A binder for this site on the Agenet domain-containing protein from Rosoideae had to cover exposed aromatic and aliphatic side chains while accommodating the many acidic groups around them. Burying the former is generally favourable, whereas burying a carboxylate without a partner is costly. All structures and binding effects described here were computed, not measured.

Target sequence: MAFHSQSSFQRGDKVEICSKVEGFLGSYFEAIIVANMGTNYVVQYKNLMEEFDESVPLKETVMAGEVRPLPPDITEASVFHLGDKIDAYDLDGWWVGTISSEKNSSGRYSVFFETTGQELAYPILKLRVHQEWRNGKWVSSKKTKRNAVRC

Starting design, a 92-residue minibinder: MEEKVYRVGDVTLTVLPDGTVEISVNGESVILTKEEFAEFTAALRAFTFGVAQELEEEDDEELEDIYDFSPKLLRLFWKASRSIHRREEEEQ

The two are predicted to dock like this:
């Protein structure tokens, strides 16, 4: 178990910011801890940029409850099945969805996004097993009901 | 609480102290409640994802121009939404 998974995060730690904002529920954006301010952290996003200069990574003060470690890579997941809870990579972040079709002839899975009602297709390389960070432990959510935003 | 202003291209978002959002384009504007802004943000998200998928399937210069801007606008909406959320947390 990594040190930061049992205590506070420190400068340089790679983390994900889970959105609790309505409209963006079920998204995770990679960032690096810049400063620990107690109940808050200053983070620098990997792929989100400042609007005034696309070469400048976005920095933000986030609450500790919005921060989680990078999830472990579950490489055994070589196939997904109807109903599996996953994250799809799109628009510089991970977005929670549900597998809504078997892999089609082009090698893509349909993903249903409950938060928007949209269904889109993704190749497996854009998908990962959905995991939740609970009490210092990773929990796979393949069979966990999605009723509330969890980090 | 002061208003906060966010800009990209010709679009200006003004987050007012009560959490309402004014969206202005070239001097024309609408004012949305916090709830309306959240619904519009979800629609913008769905639109942006849809344009990205459609562009992968066909060449279209108009779609390319839209895809250059729509994610930037969505990020602007995201920042405004986070500002509203933080104000609400501070007022509780």
């Amino acid at each position: 178990m990594a040190f930061h998974s049992q205590s506070s995060f420190q400068r340089g730690d790679k983390v994900e910011i889970c959105s609790k904002v309505e409209g963006f529920l079920g998204s995770y954006f990679e960032a690096i801890i810049v400063a620990n301010m107690g109940t808050n952290y200053v983070v620098q996003y990997k792929n989100l940029m400042e609007e005034f200069d696309e070469s400048v990574p976005l920095k933000e003060t986030v609450m500790a409850g919005e921060v989680r470690p990078l999830p472990p890579d579950i490489t055994e997941a070589s196939v997904f099945h109807l109903g599996d809870k996953i994250d799809a990579y799109d628009l510089d972040g991970w977005w929670v969805g549900t597998i809504s079709s078997e892999k089609n002839s082009s090698g893509r899975y349909s993903v249903f996004f409950e938060t928007t009602g949209q269904e889109l297709a993704y190749p497996i390389l854009k998908l990962r097993v959905h995991q939740e960070w609970r009490n210092g432990k990773w929990v796979s959510s393949k069979k966990t009901k999605r009723n509330a935003v969890r980090c | 609480m002061e208003e906060k202003v966010y800009r990209v291209g010709d679009v200006t978002l003004t987050v007012l102290p009560d959490g309402t959002v004014e969206i202005s384009v070239n001097g024309e504007s609408v004012i949305l409640t916090k709830e309306e802004f959240a619904e519009f943000t979800a629609a913008l998200r769905a639109f942006t994802f849809g344009v990205a998928q459609e562009l992968e399937e066909e060449d279209d210069e108009e779609l390319e121009d839209i895809y250059d801007f729509s994610p930037k606008l969505l990020r602007l909406f995201w920042k405004a939404s986070r500002s509203i959320h933080r104000r609400e947390e501070e007022e509780q």

The binder met the target mainly through two helices. Each mutant was made from, and compared with, the best design so far. Replacements always refer to the binder.

The first mutant combined F49W and E56F in helix 1. Binder Phe49 had rested against the target's Asp90, Leu91, Trp95, Phe113 and Leu120, and Glu56 had formed a salt bridge with target Arg108. Once both were introduced, the design became a weaker binder in the prediction. The tryptophan kept the old contacts and reached target Gln118, while Phe56 merely lay against Arg108. Crowding by the indole or the lost charge pair could have been responsible.

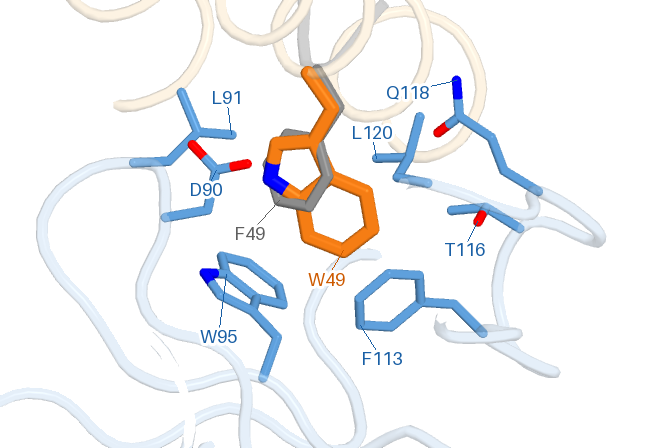
F49W beside target Asp90, Leu91, Trp95, Phe113 and Leu120, with the old side chain in gray, the new one in orange and target residues in blue. Throughout, dashed lines are the polar contacts of just the one model drawn; the text goes by what most predictions agree on, which may be fewer bonds.

R75Y and E89L were tested together in helix 2. Binder Arg75 had touched target Leu48 and paired with target Asp92, while Glu89 had only grazed target Met63. The mutant was expected to bind more weakly than the starting design. Tyr75 retained Leu48 and hydrogen-bonded to Asp92 and the backbone of target Leu91, and Leu89 settled against Met63. Neutral hydrogen bonds may have been a poor substitute for the salt bridge, although neither replacement was tested alone.

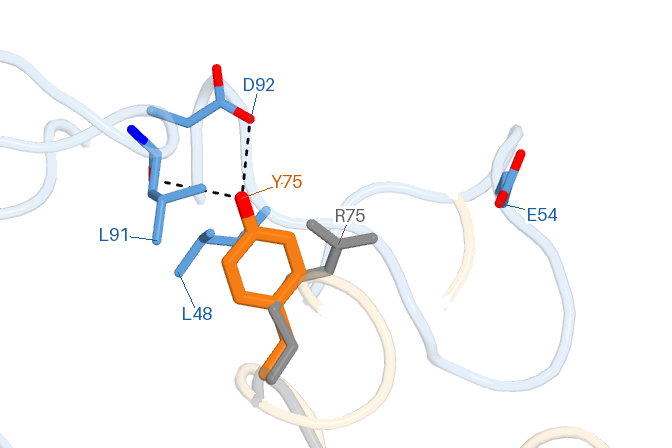
R75Y with target Leu48, Leu91 and Asp92.

F49M exchanged the binder's ring in the patch around target Trp95 and Leu120 for a flexible thioether chain. It was a predicted gain for binding and was carried forward. The methionine kept all of the phenylalanine's partners except target Phe113. Elsewhere, binder Thr41 reached target Gly23, Trp78 traded target Tyr45 for Ser19, and Pro71 left target Leu91. A slimmer, adaptable side chain may have let the helix seat more comfortably.

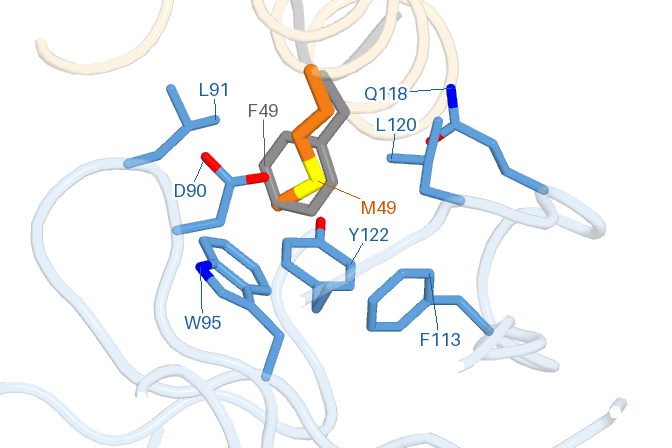
F49M among target Asp90, Leu91, Trp95, Phe113 and Leu120.

The next mutant carried R45Y and L76N. Binder Arg45, in helix 1, had lain along target Trp95 and Thr116 and hydrogen-bonded to Thr115, and Leu76, in helix 2, had touched target Glu51. Predicted binding deteriorated sharply. The new tyrosine contacted target Phe24, Leu91 and Trp95 but neither threonine, and Asn76 hardly reached Glu51. Binder Thr41, Leu74 and Arg75 also lost contacts, suggesting a disturbance across both helices, perhaps from the rigid ring or from asparagine's low helix propensity.

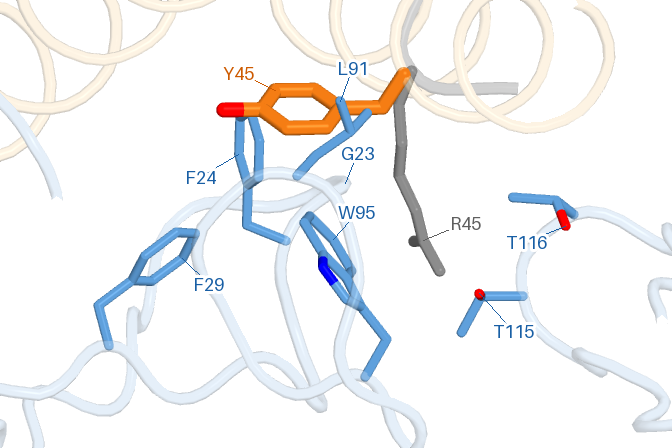
R45Y near target Phe24, Leu91, Trp95, Thr115 and Thr116.

K72Y altered a helix 2 lysine that had touched target Glu54. Owing to this replacement, the modelled complex weakened. The tyrosine stayed against Glu54 and added a hydrogen bond to it, but binder Arg75 lost target Leu48. A positive charge beside this acidic loop was plausibly worth more than the added bond.

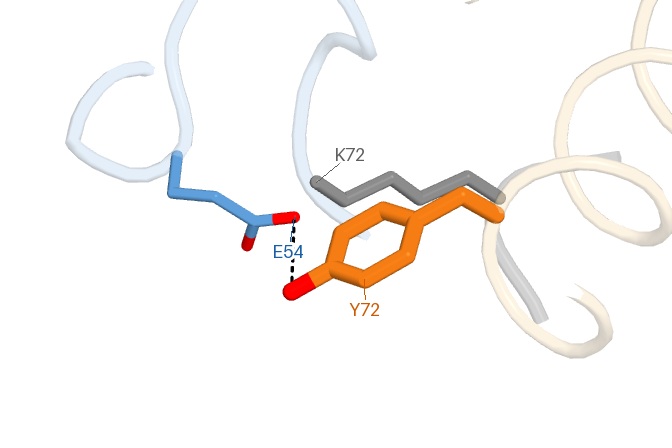
K72Y next to target Glu54.

A42V in helix 1 was paired with L76I in helix 2. Binder Ala42 had scarcely reached target Gly23 and Thr116, and Leu76 had touched target Glu51. Once these were introduced, the design became a tighter predicted binder, and both were kept. Val42 fitted against Gly23 and Thr116, Ile76 preserved the Glu51 contact, and binder Arg86 gained a hydrogen bond to the backbone of target Thr61. Filling a small gap with valine was a reasonable explanation, but its share could not be separated from that of isoleucine.

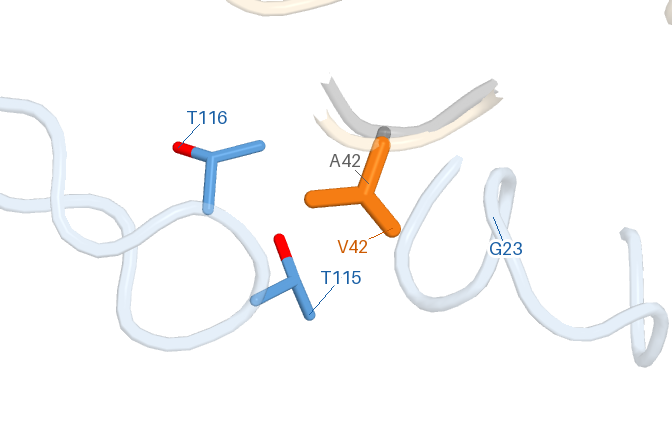
A42V with target Gly23, Thr115 and Thr116.

R7K changed a residue in the binder's first strand that had only brushed target Glu51. The mutant was expected to bind on par with the best design so far and was not retained. Lysine was equally remote from Glu51, as might be expected of a charge-conserving exchange at the periphery.

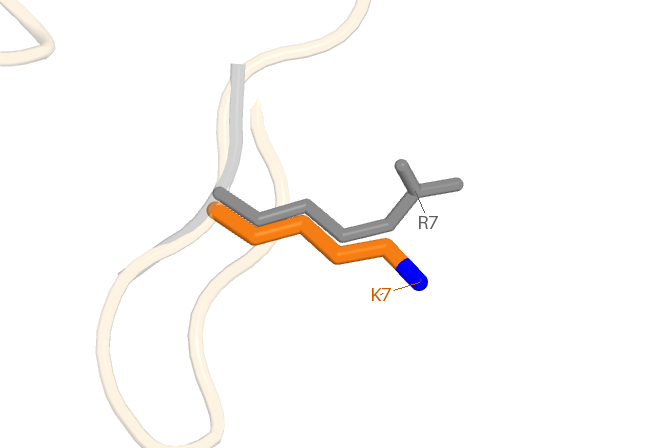
R7K, with no target residue close enough to be drawn.

R45Y was then combined with Q53E in helix 1. Binder Arg45 had engaged target Trp95, Thr115 and Thr116, while Gln53 had touched target Leu120 and hydrogen-bonded to the backbone of Ala121. The pair was a large predicted loss for binding. The mutant could not be placed reliably on the target, so its contacts were unknown. Tyrosine at 45 was common to both severe losses so far, which made it suspect, but glutamate also lacked the amide hydrogens of Gln53 and brought negative charge to an acidic target.

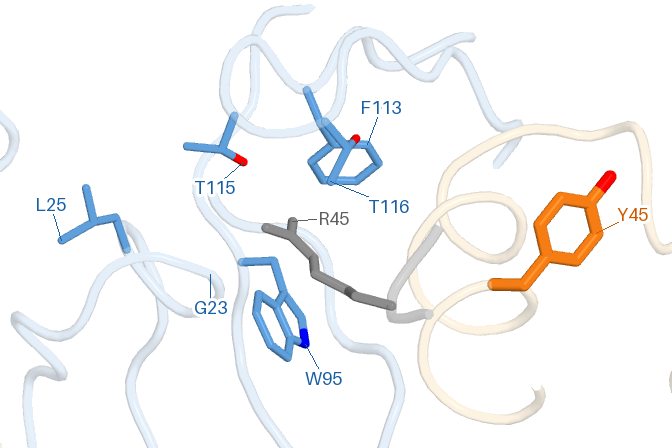
R45Y, with the mutant laid onto the earlier design's pose, near target Trp95, Thr115 and Thr116.

K72Q and F77L both lay in helix 2. Binder Lys72 now touched target Glu51, and Phe77 had been only marginally near target Phe24. For this mutant, modelled binding deteriorated. Gln72 left Glu51 and just skimmed target Glu54, while Leu77 remained marginal. The result echoed K72Y, again suggesting a role for the positive charge, though F77L may have contributed.

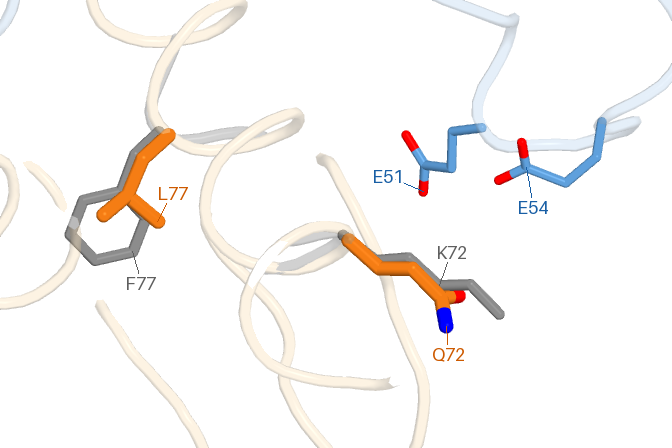
K72Q and F77L, with target Glu51 and Glu54.

W78R replaced a helix 2 indole that had sat against target Ser19, Phe24 and Phe29. With this replacement, the predicted complex stayed about as stable as before, and the tryptophan was kept. Arg78 touched target Phe24 and Leu48, hydrogen-bonded to target Tyr45 and formed a salt bridge with target Glu60. Binder Arg86 lost its own bridge to Glu60, and Val42 left target Gly23, so the new polar interactions seemed only to offset what was surrendered.

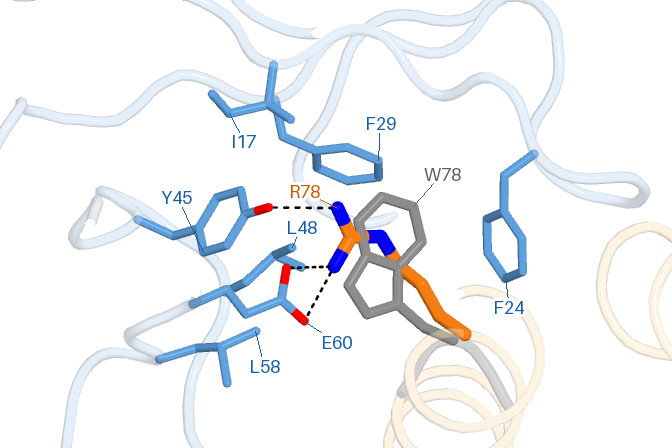
W78R among target Phe24, Phe29, Tyr45, Leu48 and Glu60.

M49R was tested with K79Y. Binder Met49 had contacted target Asp90, Leu91, Trp95 and Leu120, and Lys79, in helix 2, had formed salt bridges with target Glu50 and Glu51. Once both were introduced, the design became a far weaker binder in the model. Arg49 paired with Asp90 but lost Trp95. Tyr79 touched Glu51 and hydrogen-bonded to the backbone of the target's Met49, without either bridge. Placing a charge in a largely nonpolar patch and removing one from an acidic loop could each have been costly.

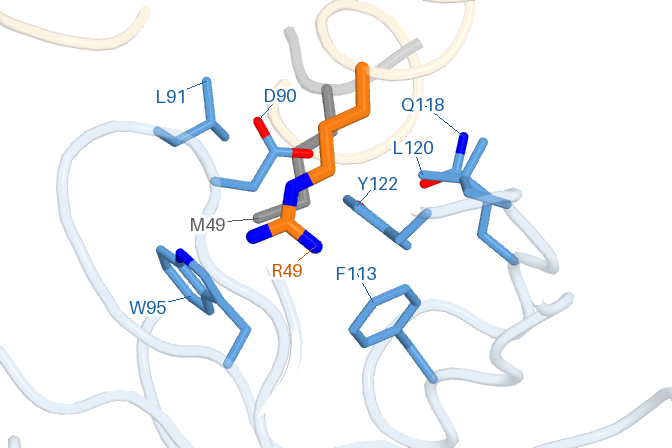
M49R near target Asp90, Leu91, Trp95 and Leu120.

R45V and F77V put valines in place of the binder arginine that engaged target Trp95, Thr115 and Thr116 and the phenylalanine at the fringe of target Phe24. The mutant was expected to bind about as well as the best design so far, and was set aside. Val45 touched Phe24 and Trp95 with no bond to Thr115, and Val77 stayed peripheral. The arginine thus appeared dispensable, so any harm from tyrosine at 45 more likely reflected its shape than the missing charge.

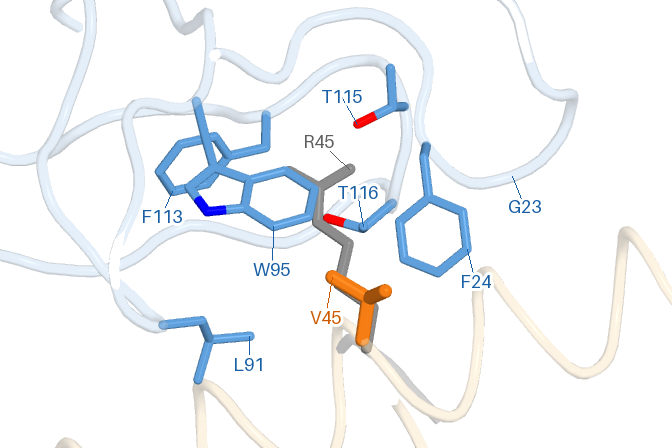
R45V with target Phe24, Trp95, Thr115 and Thr116.

R82K and H85Y lay further along helix 2. Binder Arg82 had touched target Val21 and bridged to Glu60 and Glu66, and His85 had also touched Val21. Together they were binding-neutral in the prediction and were not adopted. Lys82 kept Val21 and the Glu60 bridge but lost Glu66, while Tyr85 spread over target Lys20, Val21 and Met63. The broader coverage may have balanced the lost bridge and the departure of binder Thr41 and Val42 from target Gly23.

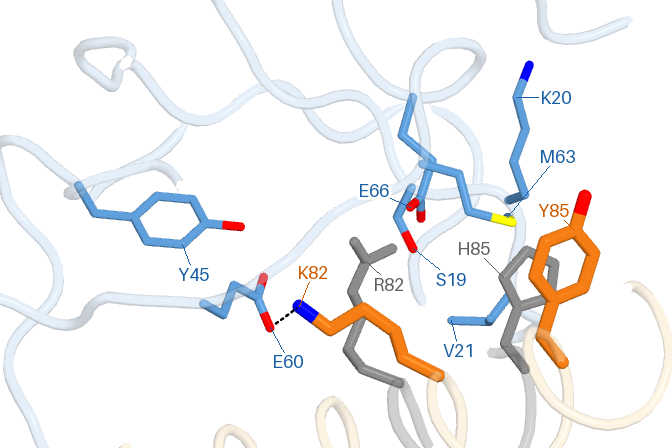
R82K and H85Y with target Lys20, Val21, Glu60, Met63 and Glu66.

E39K in helix 1 and P71Y in helix 2 changed two residues that had no persistent contact with the target. For this mutant, predicted binding improved, and both replacements were carried forward. Tyr71 lay against target Leu91 and hydrogen-bonded to Asp92, while binder Val8 reached target Glu51 and Trp78 regained target Tyr45. Tyrosine's ring and hydroxyl suited adjacent nonpolar and acidic residues. Lys39 still made no lasting contact, but its charge reversal could have helped at a distance, so the credit remained undivided.

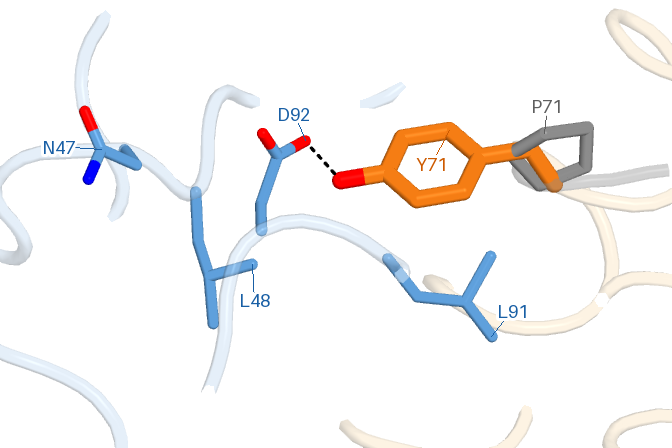
P71Y beside target Leu91 and Asp92.

K72R modified the binder lysine lying against target Glu51. After this replacement, the modelled complex was about as strong as before, and lysine was retained. Arginine kept the Glu51 contact, although binder Trp78 lost target Tyr45. Set beside the tyrosine and glutamine mutants, this supported a preference for positive charge at position 72.

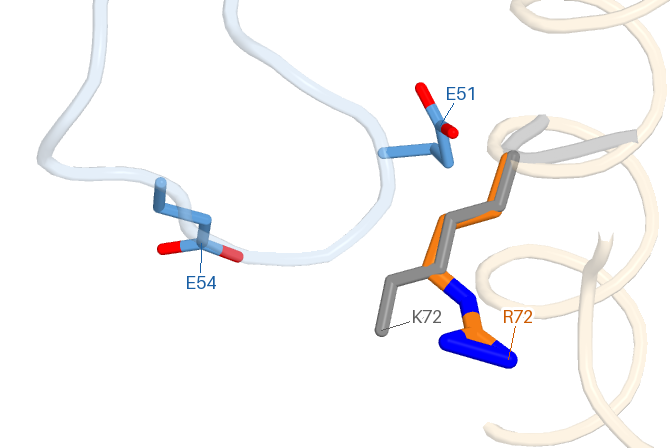
K72R with target Glu51 and Glu54.

E56L and E89I removed two binder carboxylates, the first paired with target Arg108 and the second now resting on target Met63. Once they were introduced, the design was predicted to be neither a tighter nor a weaker binder, and they were dropped. Leu56 lay against Arg108 and Ile89 against Met63. The salt bridge therefore seemed replaceable. This cast some suspicion on F49W and R75Y in the earlier pairs, although the substitutes at 56 and 89 had been different.

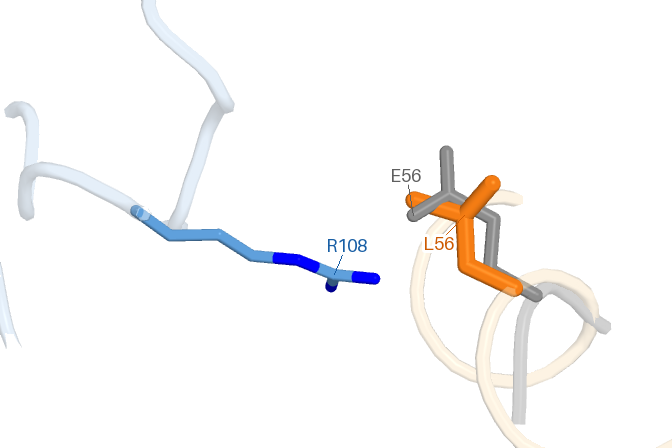
E56L next to target Arg108.

W78R was next combined with S81M in helix 2. Binder Trp78 had contacted target Ser19, Phe24, Phe29 and Tyr45, and Ser81 had touched target Val21 and Phe24. The mutant was expected to match the best design so far and was not taken further. Arg78 kept Phe24 and again bonded to Tyr45 and target Glu60, while Met81 held Val21 and exchanged Phe24 for target Glu22. Interactions appeared to be redistributed without net benefit.

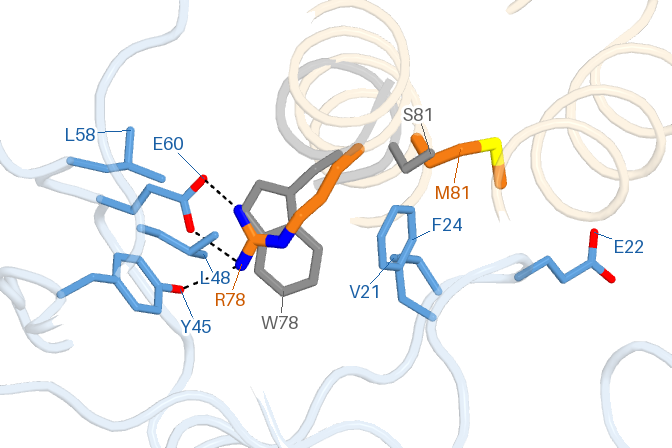
W78R and S81M with target Val21, Glu22, Phe24, Tyr45 and Glu60.

W78R was also paired with A52K in helix 1. Binder Ala52 had hardly approached target Asp90, and Trp78 had occupied the aromatic cluster around target Phe24. The pair was computed to be binding-neutral and was not kept. Lys52 formed a salt bridge with Asp90, and Arg78 again engaged target Tyr45 and Glu60, while binder Val8 and Lys79 lost target Glu51 and Leu58, respectively. The new bridges may have done little more than repay those losses and the cost of displacing water.

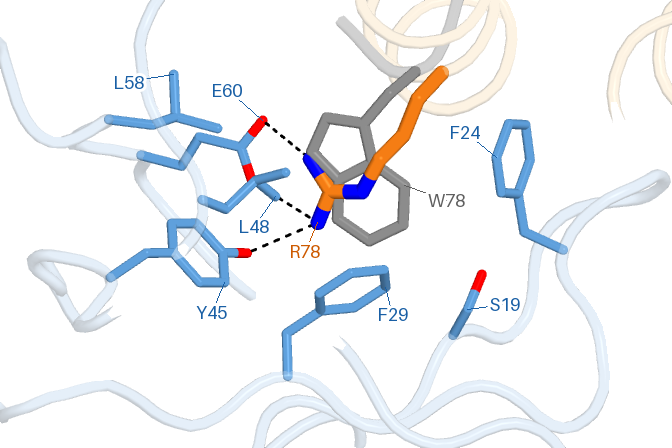
W78R near target Phe24, Tyr45, Leu48 and Glu60.

The best design overall was the one obtained with E39K and P71Y, which also carried A42V, F49M and L76I. It was predicted to bind far better than the starting design, and its interface was modelled with confidence.

Final sequence: MEEKVYRVGDVTLTVLPDGTVEISVNGESVILTKEEFAKFTVALRAFTMGVAQELEEEDDEELEDIYDFSYKLLRIFWKASRSIHRREEEEQ

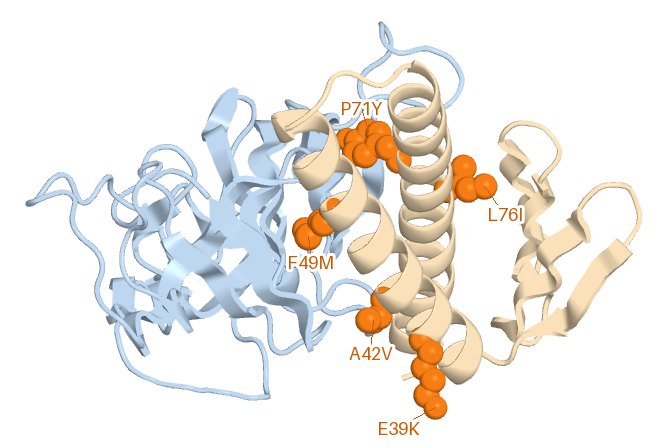
The whole final complex, with the target in pale blue, the binder in pale orange and the side chains that differ from the start as orange spheres.

On helix 1, the predictions favoured compact or flexible nonpolar side chains. Methionine at binder position 49, against target Leu91, Trp95 and Leu120, was the only improvement isolated by a single replacement. Valine at 42 fitted target Gly23 and Thr116, and position 45 accepted arginine or valine over target Trp95. Gln53 held the backbone of target Ala121, whereas position 56 tolerated leucine.

On helix 2, they favoured positive charge facing the acidic residues: lysine or arginine at 72 near target Glu51, Lys79 at target Glu50 and Glu51, and either cation at 82 for target Glu60. Arg75 also appeared worth keeping. Tyrosine at 71 suited target Leu91 and Asp92, and position 78 took tryptophan or arginine against target Phe24. Ile76 and Lys39 belonged to favourable pairs, with their own contributions unresolved.

The predictions argued against tyrosine at 72 and, on the evidence of paired replacements only, against tyrosine at 45, tryptophan or arginine at 49, glutamate at 53, asparagine at 76, and neutral substitutes for the cations at 75 and 79. An added hydrogen bond or salt bridge was not in itself enough to improve predicted binding.